The target is the Sporulation initiation factor Spo0A C-terminal domain-containing protein from Lachnospiraceae.

Target sequence: MDEIHKLLWRIGLRPNYVGYHYLAYAIKLVTEDETYLFNVTKRLYPEIASHSGTKVKNVERAIRSLITNYWDQFGGSYLSHLFGCPIVTKPYTREFIAILANILKLNTYV

Starting nanobody binder, numbered sequentially along the chain: QVKLEESGGGSVQTGGSLRLTCAASGRTSSLRVVGWFRQAPGKEREFVSGITWDSGRTGYADSVKGRFTISRDNAKNTVDLQMNSLKPEDTAIYYCAASRYSFFSNSPEFKTYWGQGTQVTVSS

The predicted pose of the binder on its target:
């Protein structure tokens, strides 16, 4: 969790958003088991919702809103740099989670 | 499965123009972005330009902004790169790339489809 929070703060995300904690837990689950990305609706979001004591739709909406706000404020330039690959347009929620999980993997091996 | 075929490469002098075409075939409805990369001798492959398959939003590397224009033809399933004001630094093999995601990646998890490449040579 410490490395996840360090990454989120580095890209400009802060814990004042409800979606922040859902996103942090999503990244944790995906780094432990990438198959969560195969079906976010039936696997990833329900696990986050159960852990957080909330509804799946609340998780989905909060993360999506956070990504939209992130993209509107910062765009993709810095995230593309960290990712090492071009991000051409605003990612879907699953893609944003996958990008951040992948960035953590790269940091682990350097 | 997606197959990509490049055409339009060749030799031009500094200041000249070329138009590259990438023809996509197969399961193209699953694609989100298509674009161009290039690799000069002794250098790593670098992003040139990309366009979203469904909405037509574009992105460019800083080194080509204002000189290159990417476009999509819905009827032909093609993506073109119009290259104007060419410089010797633009000399490279140009590769078409396609992704099911908003990004291109070398990771097996986020497979990028690649064409065979087409040579562009810009002489002084």
């Amino acid at each position: 969790m410490d490395e996840i929070h360090k990454l989120l703060w580095r890209i400009g995300l802060r814990p004042n958003y409800v979606g922040y904690h859902y996103l942090a837990y999503a990244i944790k689950l995906v780094t432990e088991d990438e198959t969560y990305l195969f079906n976010v609706t039936k696997r990833l979001y329900p696990e986050i919702a159960s852990h957080s004591g909330t509804k799946v739709k609340n998780v989905e909406r909060a993360i999506r809103s956070l990504i939209t706000n992130y993209w509107d404020q910062f765009g993709g330039s810095y995230l593309s740099h960290l990712f090492g690959c071009p991000i051409v347009t605003k990612p879907y929620t699953r893609e944003f989670i996958a990008i951040l999980a992948n960035i953590l993997k790269l940091n682990t091996y350097v | 499965q997606v197959k990509l075929e490049e055409s339009g490469g060749g030799s031009v002098q500094t200041g000249g123009s070329l138009r590259l075409t990438c023809a996509a075939s197969g399961r193209t409805s699953s694609l989100r972005v298509v674009g161009w990369f290039r690799q000069a001798p002794g250098k790593e492959r670098e992003f040139v330009s990309g366009i979203t398959w469904d909405s037509g939003r574009t992105g460019y590397a800083d080194s080509v902004k204002g000189r290159f224009t990417i476009s999509r033809d819905n009827a032909k399933n093609t993506v073109d790169l119009q290259m104007n004001s060419l410089k010797p630094e633009d000399t490279a093999i140009y590769y078409c790339a396609a992704s099911r995601y908003s990004f291109f990646s070398n990771s097996p998890e986020f497979k990028t489809y690649w064409g065979q490449g087409t040579q562009v040579t810009v002489s002084s």

Nothing here is measured; all structures and effects on binding are predictions.

The binder bearing F104Y is predicted to perform about like the starting design, which remains the current lead. In CDR3, Phe104 rests on target Pro86 and Val88 and forms a backbone hydrogen bond with Pro86. With the added hydroxyl, the binder adopts a different pose in which Tyr104 only grazes target Arg94, so the similar outcome conceals a changed interface.

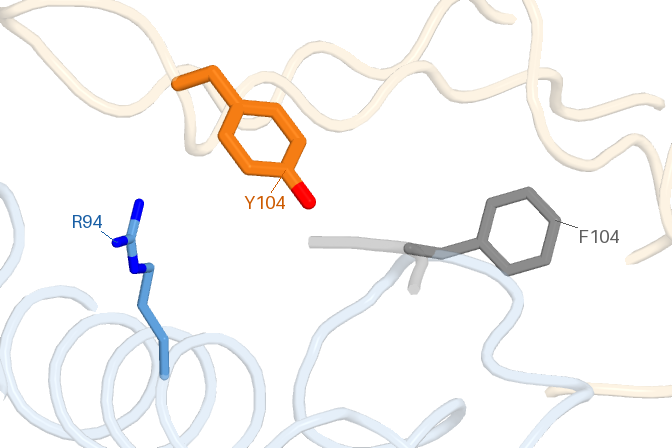
F104Y near target Arg94, with the old binder laid onto the new pose (old side chain gray, new orange, target residues blue). Throughout, dashed lines are the polar contacts of just the one model drawn; the description keeps to bonds found in a majority of the models.

Carrying Y101R, the binder is greatly impaired in predicted binding relative to the current lead. Tyr101 of CDR3 lies against target Glu95. Although arginine could in principle pair with that acid, the mutant has no reliable pose, suggesting that a ring serves better here than a complementary charge.

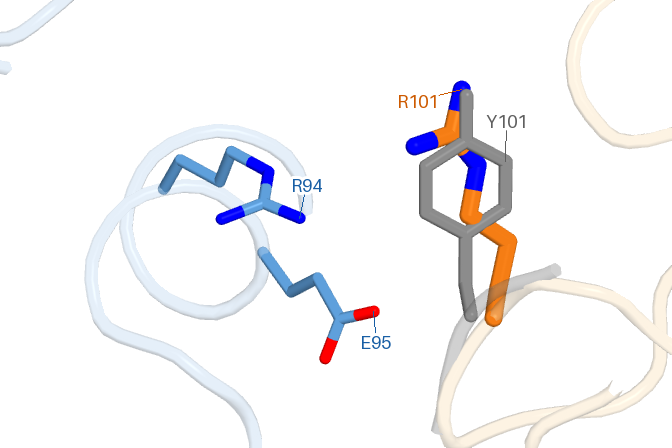
Y101R beside target Arg94 and Glu95.

Against the current lead, R32F gives weaker computed binding. Arg32 of CDR1 leans on target Tyr92 and forms a salt bridge with Glu95. Phenylalanine cannot keep that bridge, which may explain why this mutant cannot be placed with confidence.

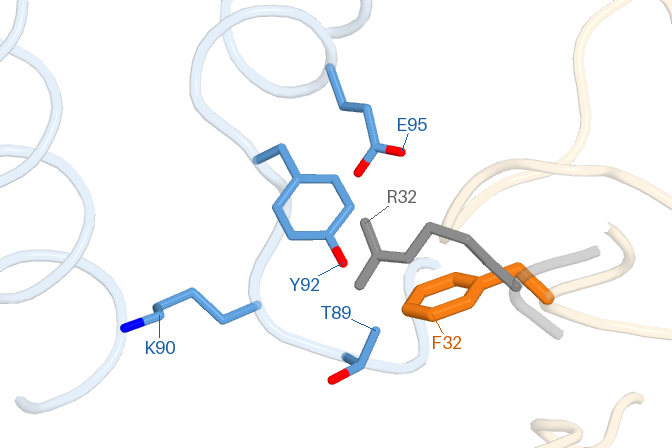
R32F with target Thr89, Lys90, Tyr92 and Glu95.

F110Y is expected to make little difference to binding, and the current lead stands. Phe110 of CDR3 sits against target Ala98, whereas Tyr110 only brushes it. Loosening this contact appears to cost little.

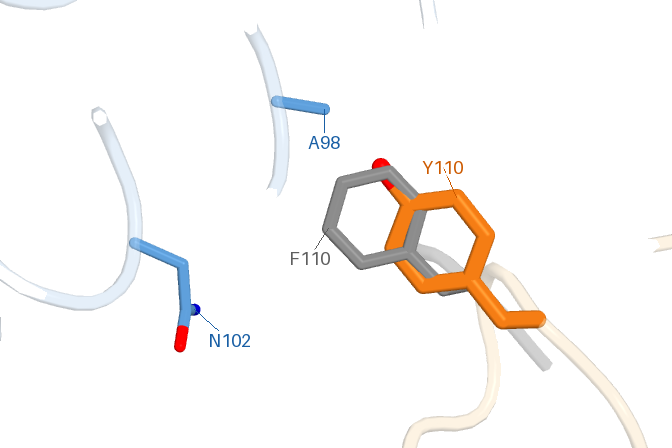
F110Y near target Ala98 and Asn102.

The binder bearing S102T is predicted to underperform the current lead by a wide margin. Ser102 of CDR3 contacts target Thr89, pairs its backbone with that of Val88, and hydrogen-bonds to Glu95 through both backbone and side chain. Threonine retains the hydroxyl, yet no dependable pose emerges. Its extra methyl group may crowd this closely fitted site.

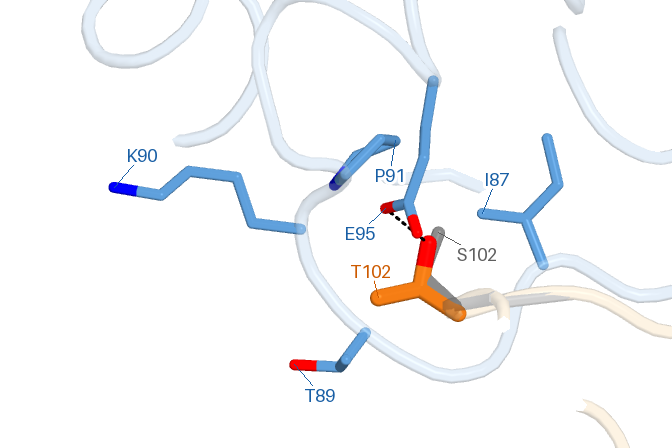
S102T among target Ile87, Thr89, Lys90, Pro91 and Glu95.

With Y101G, modelled binding is severely impaired relative to the current lead. The swap removes the ring that meets target Glu95 and leaves the binder's placement uncertain. Both the lost surface and a more flexible CDR3 backbone could contribute.

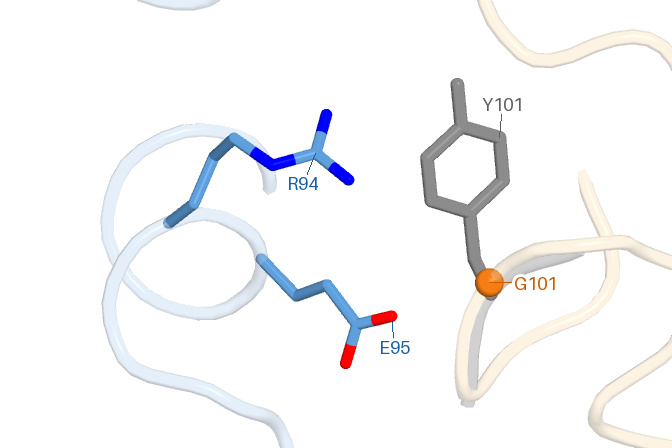
Y101G laid onto the earlier pose, with target Arg94 and Glu95.

F104L yields far weaker predicted binding than the current lead. Leucine is hydrophobic, like the phenylalanine that covers target Pro86 and Val88, but gives no trustworthy pose. Since tyrosine is tolerated, albeit in another pose, aromatic shape or size seems to matter more than hydrophobicity alone.

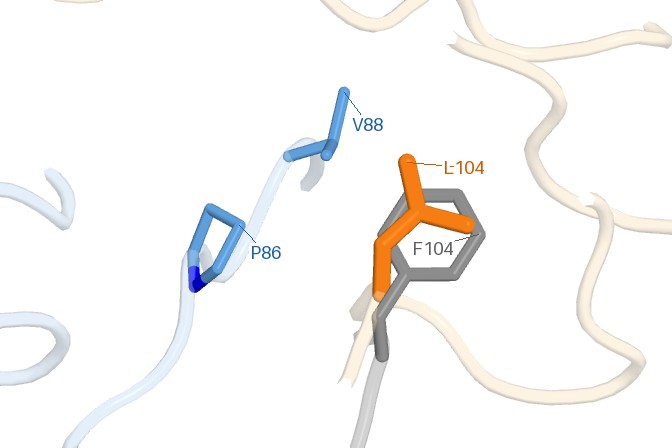
F104L beside target Pro86 and Val88.

V33I is expected to improve binding, and this mutant becomes the current lead. At this CDR1 position, valine and isoleucine both contact target Val88. The additional carbon may fit that nonpolar side chain more snugly, although the unchanged contact does not itself explain the gain.

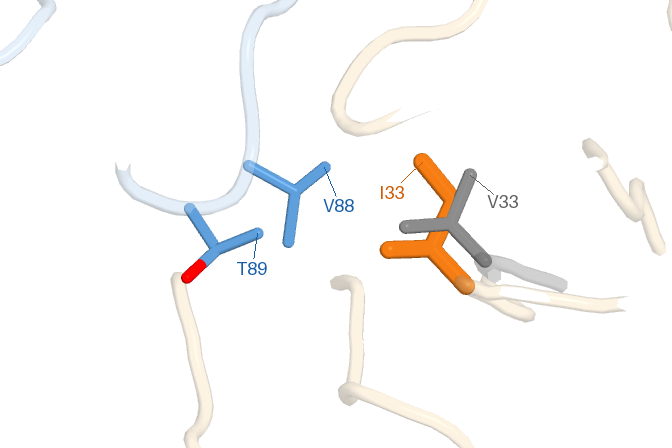
V33I with target Val88 and Thr89.

The binder bearing T52A and Y101F is predicted to outperform the current lead, and both swaps are kept alongside V33I. In CDR2, Thr52 meets target Thr89, while the smaller Ala52 meets Val88. Phe101 preserves the contact with target Glu95, suggesting that the tyrosine hydroxyl is dispensable.

The pose also shifts. Binder Phe47 reaches target Cys85, and binder Glu109 gains contact with target Phe38 and a salt bridge to Arg94. In exchange, binder Ile33 and Phe37 leave target Val88 and Pro86, respectively, and binder Ser102 loses its backbone bond to Val88. Neither swap can be credited alone.

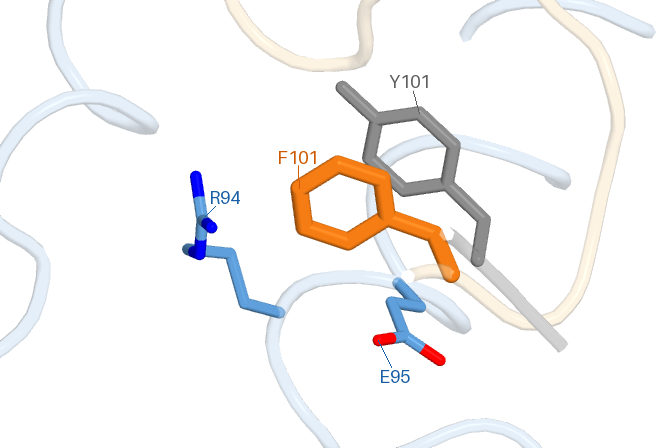
Y101F beside target Arg94 and Glu95.

Carrying I51V and A52W, the binder is greatly impaired in computed binding relative to the current lead. Of these CDR2 neighbours, Ile51 only skims target Val88, while Ala52 sits against it. The mutant has no well-defined pose. Tryptophan may be too bulky for a site that accepts alanine or threonine, but the shortened residue 51 could also contribute.

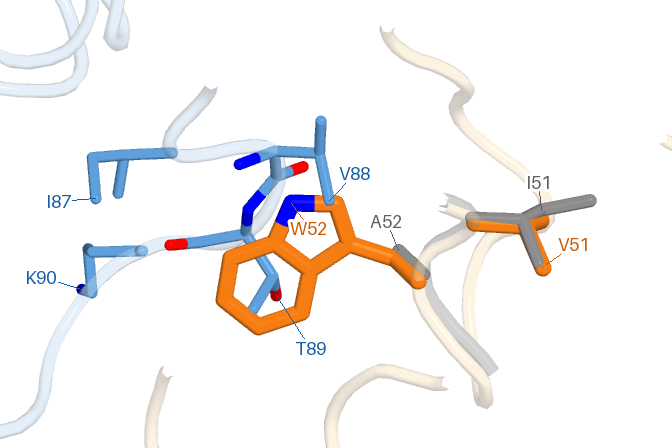
I51V and A52W laid onto the earlier pose, with target Ile87, Val88, Thr89 and Lys90.

Compared with the current lead, F101I with S102T is predicted to bind far more weakly. Both original binder residues engage target Glu95, and Ser102 also nestles against target Thr89 and Pro91. The mutant cannot be positioned reliably. S102T alone is very costly in the starting design, so this result says little about isoleucine at 101.

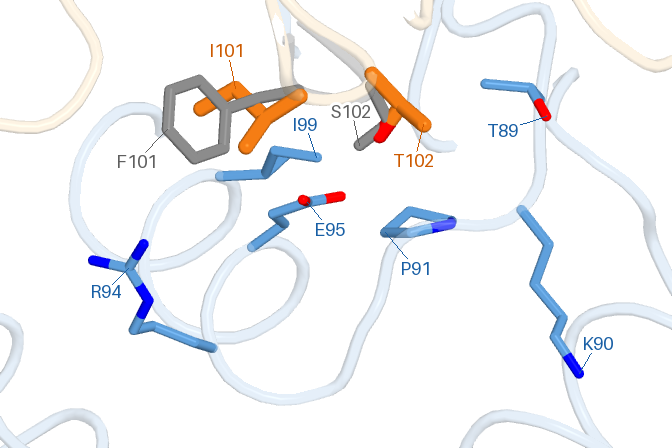
F101I and S102T laid onto the earlier pose, near target Thr89, Pro91, Arg94 and Glu95.

R57E with F103P is expected to impair binding severely. Arg57 of CDR2 has only a glancing contact with target Val88, whereas Phe103 of CDR3 lies against target Phe83, Glu95 and Ile99. No convincing pose remains. Proline removes the aromatic ring and restricts the backbone, a plausible cause that cannot be separated from the charge reversal at 57.

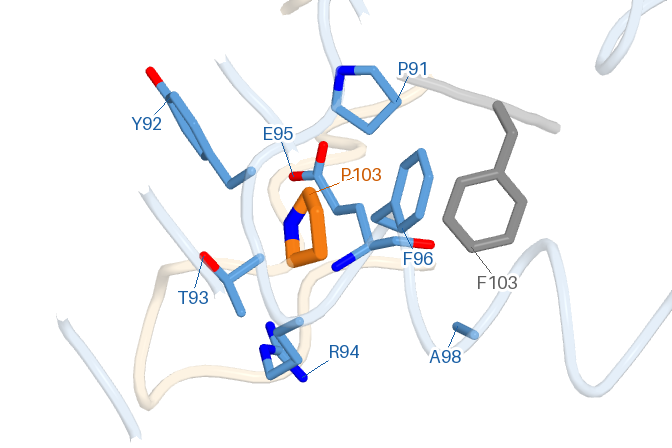
F103P laid onto the earlier pose, near target Pro91, Arg94, Glu95 and Ala98.

The binder bearing F103Y and F104M falls far short of the current lead in predicted binding. Before the swaps, Phe103 occupies the largely nonpolar patch at target Phe83 and Ile99, and Phe104 makes only light contact with target Phe83 and Cys85. Afterwards, the binder's placement is uncertain. Burying a hydroxyl at 103, losing the ring at 104, or both may be responsible.

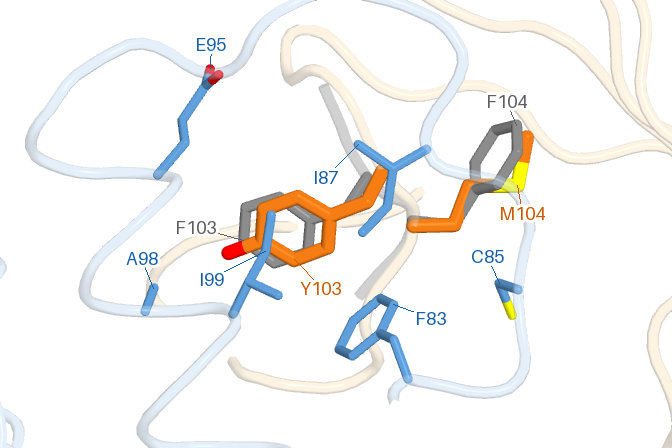
F103Y and F104M with target Phe83, Cys85, Ile87, Glu95 and Ile99.

Given S102T alone, the current lead is severely impaired in modelled binding. Its Ser102 fits against target Thr89 and Pro91 and hydrogen-bonds to Glu95, and threonine again yields no reliable pose. The same result in two backgrounds supports the inference that this site lacks room for a branched side chain.

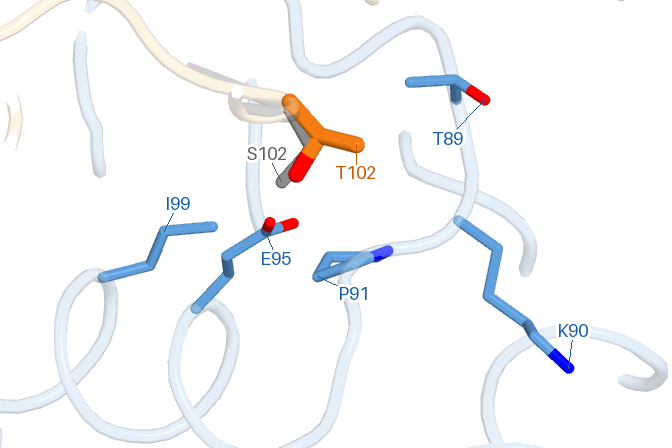
S102T laid onto the earlier pose, with target Thr89, Lys90, Pro91, Glu95 and Ile99.

Against the current lead, A52S with E109P gives weaker predicted binding. Ala52 rests on target Val88, but the more polar Ser52 scarcely reaches Thr89. In CDR3, Pro109 holds no lasting contact, giving up the contact of Glu109 with target Phe38 and its salt bridge to Arg94. Binder Phe110 also leaves Arg94, although binder Ile33 and Ser102 recover their interactions with target Val88. The losses appear to outweigh the gains, but each swap's share is unknown.

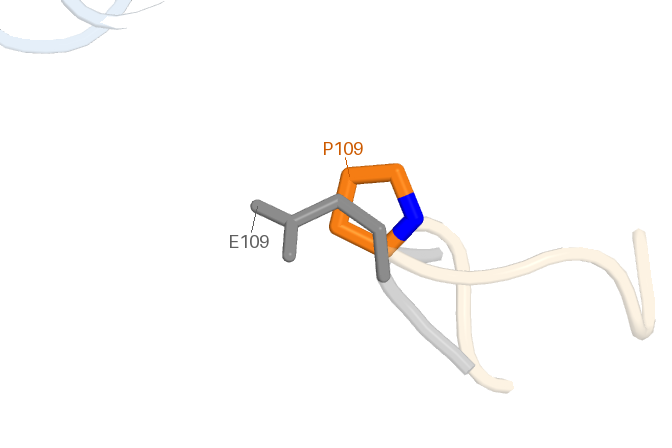
E109P with the old binder laid onto the new pose and no target residue close enough to draw.

S105K is expected to improve binding over the current lead, and the swap is kept. Ser105 of CDR3 has no persistent contact, whereas Lys105 lies along target Phe83 and Cys85. It forms no salt bridge, so its long aliphatic stem may be what helps.

The pose shifts again. Binder Ile33 returns to target Val88, binder Ser102 regains its backbone bond to that residue, and binder Ala52 meets target Thr89. Binder Phe47 leaves target Cys85, and binder Glu109 leaves target Phe38 and Arg94, so that salt bridge seems dispensable.

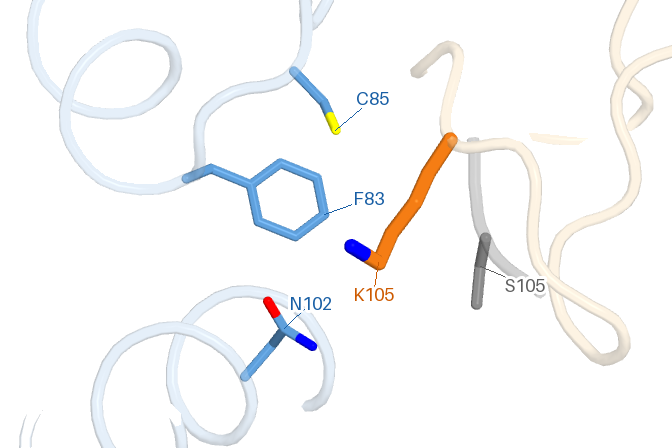
S105K with target Phe83, Cys85 and Asn102.

The best design overall carries V33I, T52A, Y101F and S105K. It is predicted to bind far better than the starting design, with moderate confidence in the modelled interface.

Final sequence: QVKLEESGGGSVQTGGSLRLTCAASGRTSSLRIVGWFRQAPGKEREFVSGIAWDSGRTGYADSVKGRFTISRDNAKNTVDLQMNSLKPEDTAIYYCAASRFSFFKNSPEFKTYWGQGTQVTVSS

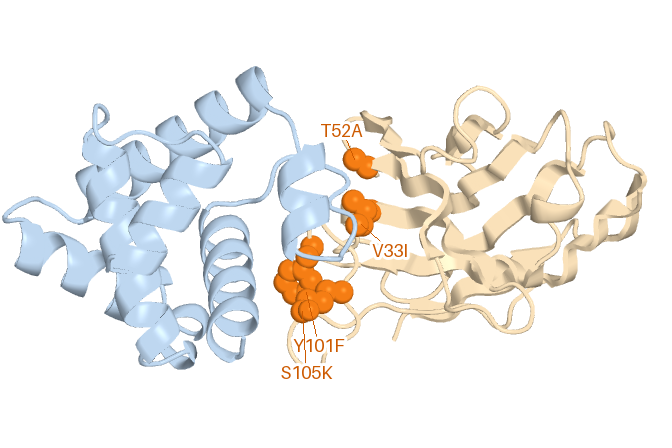
The whole final complex, with the target pale blue, the binder pale orange and side chains that differ from the start as orange spheres.

The predictions favor a binder whose CDR3 spans the target loop from Cys85 to Tyr92 and the helical residues Phe83, Glu95 and Ile99. Binder position 101 prefers an aromatic ring against target Glu95. Position 102 calls for serine, which hydrogen-bonds to that acid while its backbone pairs with the target loop. Phenylalanine suits 103, over target Phe83, Ile87 and Ile99, and 104, over target Pro86 and Val88. Lysine at 105 extends the contact to target Phe83 and Cys85.

Around this core, the predictions favor arginine at binder position 32 for its salt bridge to target Glu95, isoleucine at 33 against target Val88, and probably a small residue at 52. Position 110 accepts phenylalanine or tyrosine. They disfavor threonine at 102, arginine or glycine at 101, leucine at 104 and phenylalanine at 32. Tryptophan at 52, proline or tyrosine at 103, methionine at 104 and proline at 109 also warrant caution, although each is seen only alongside another swap.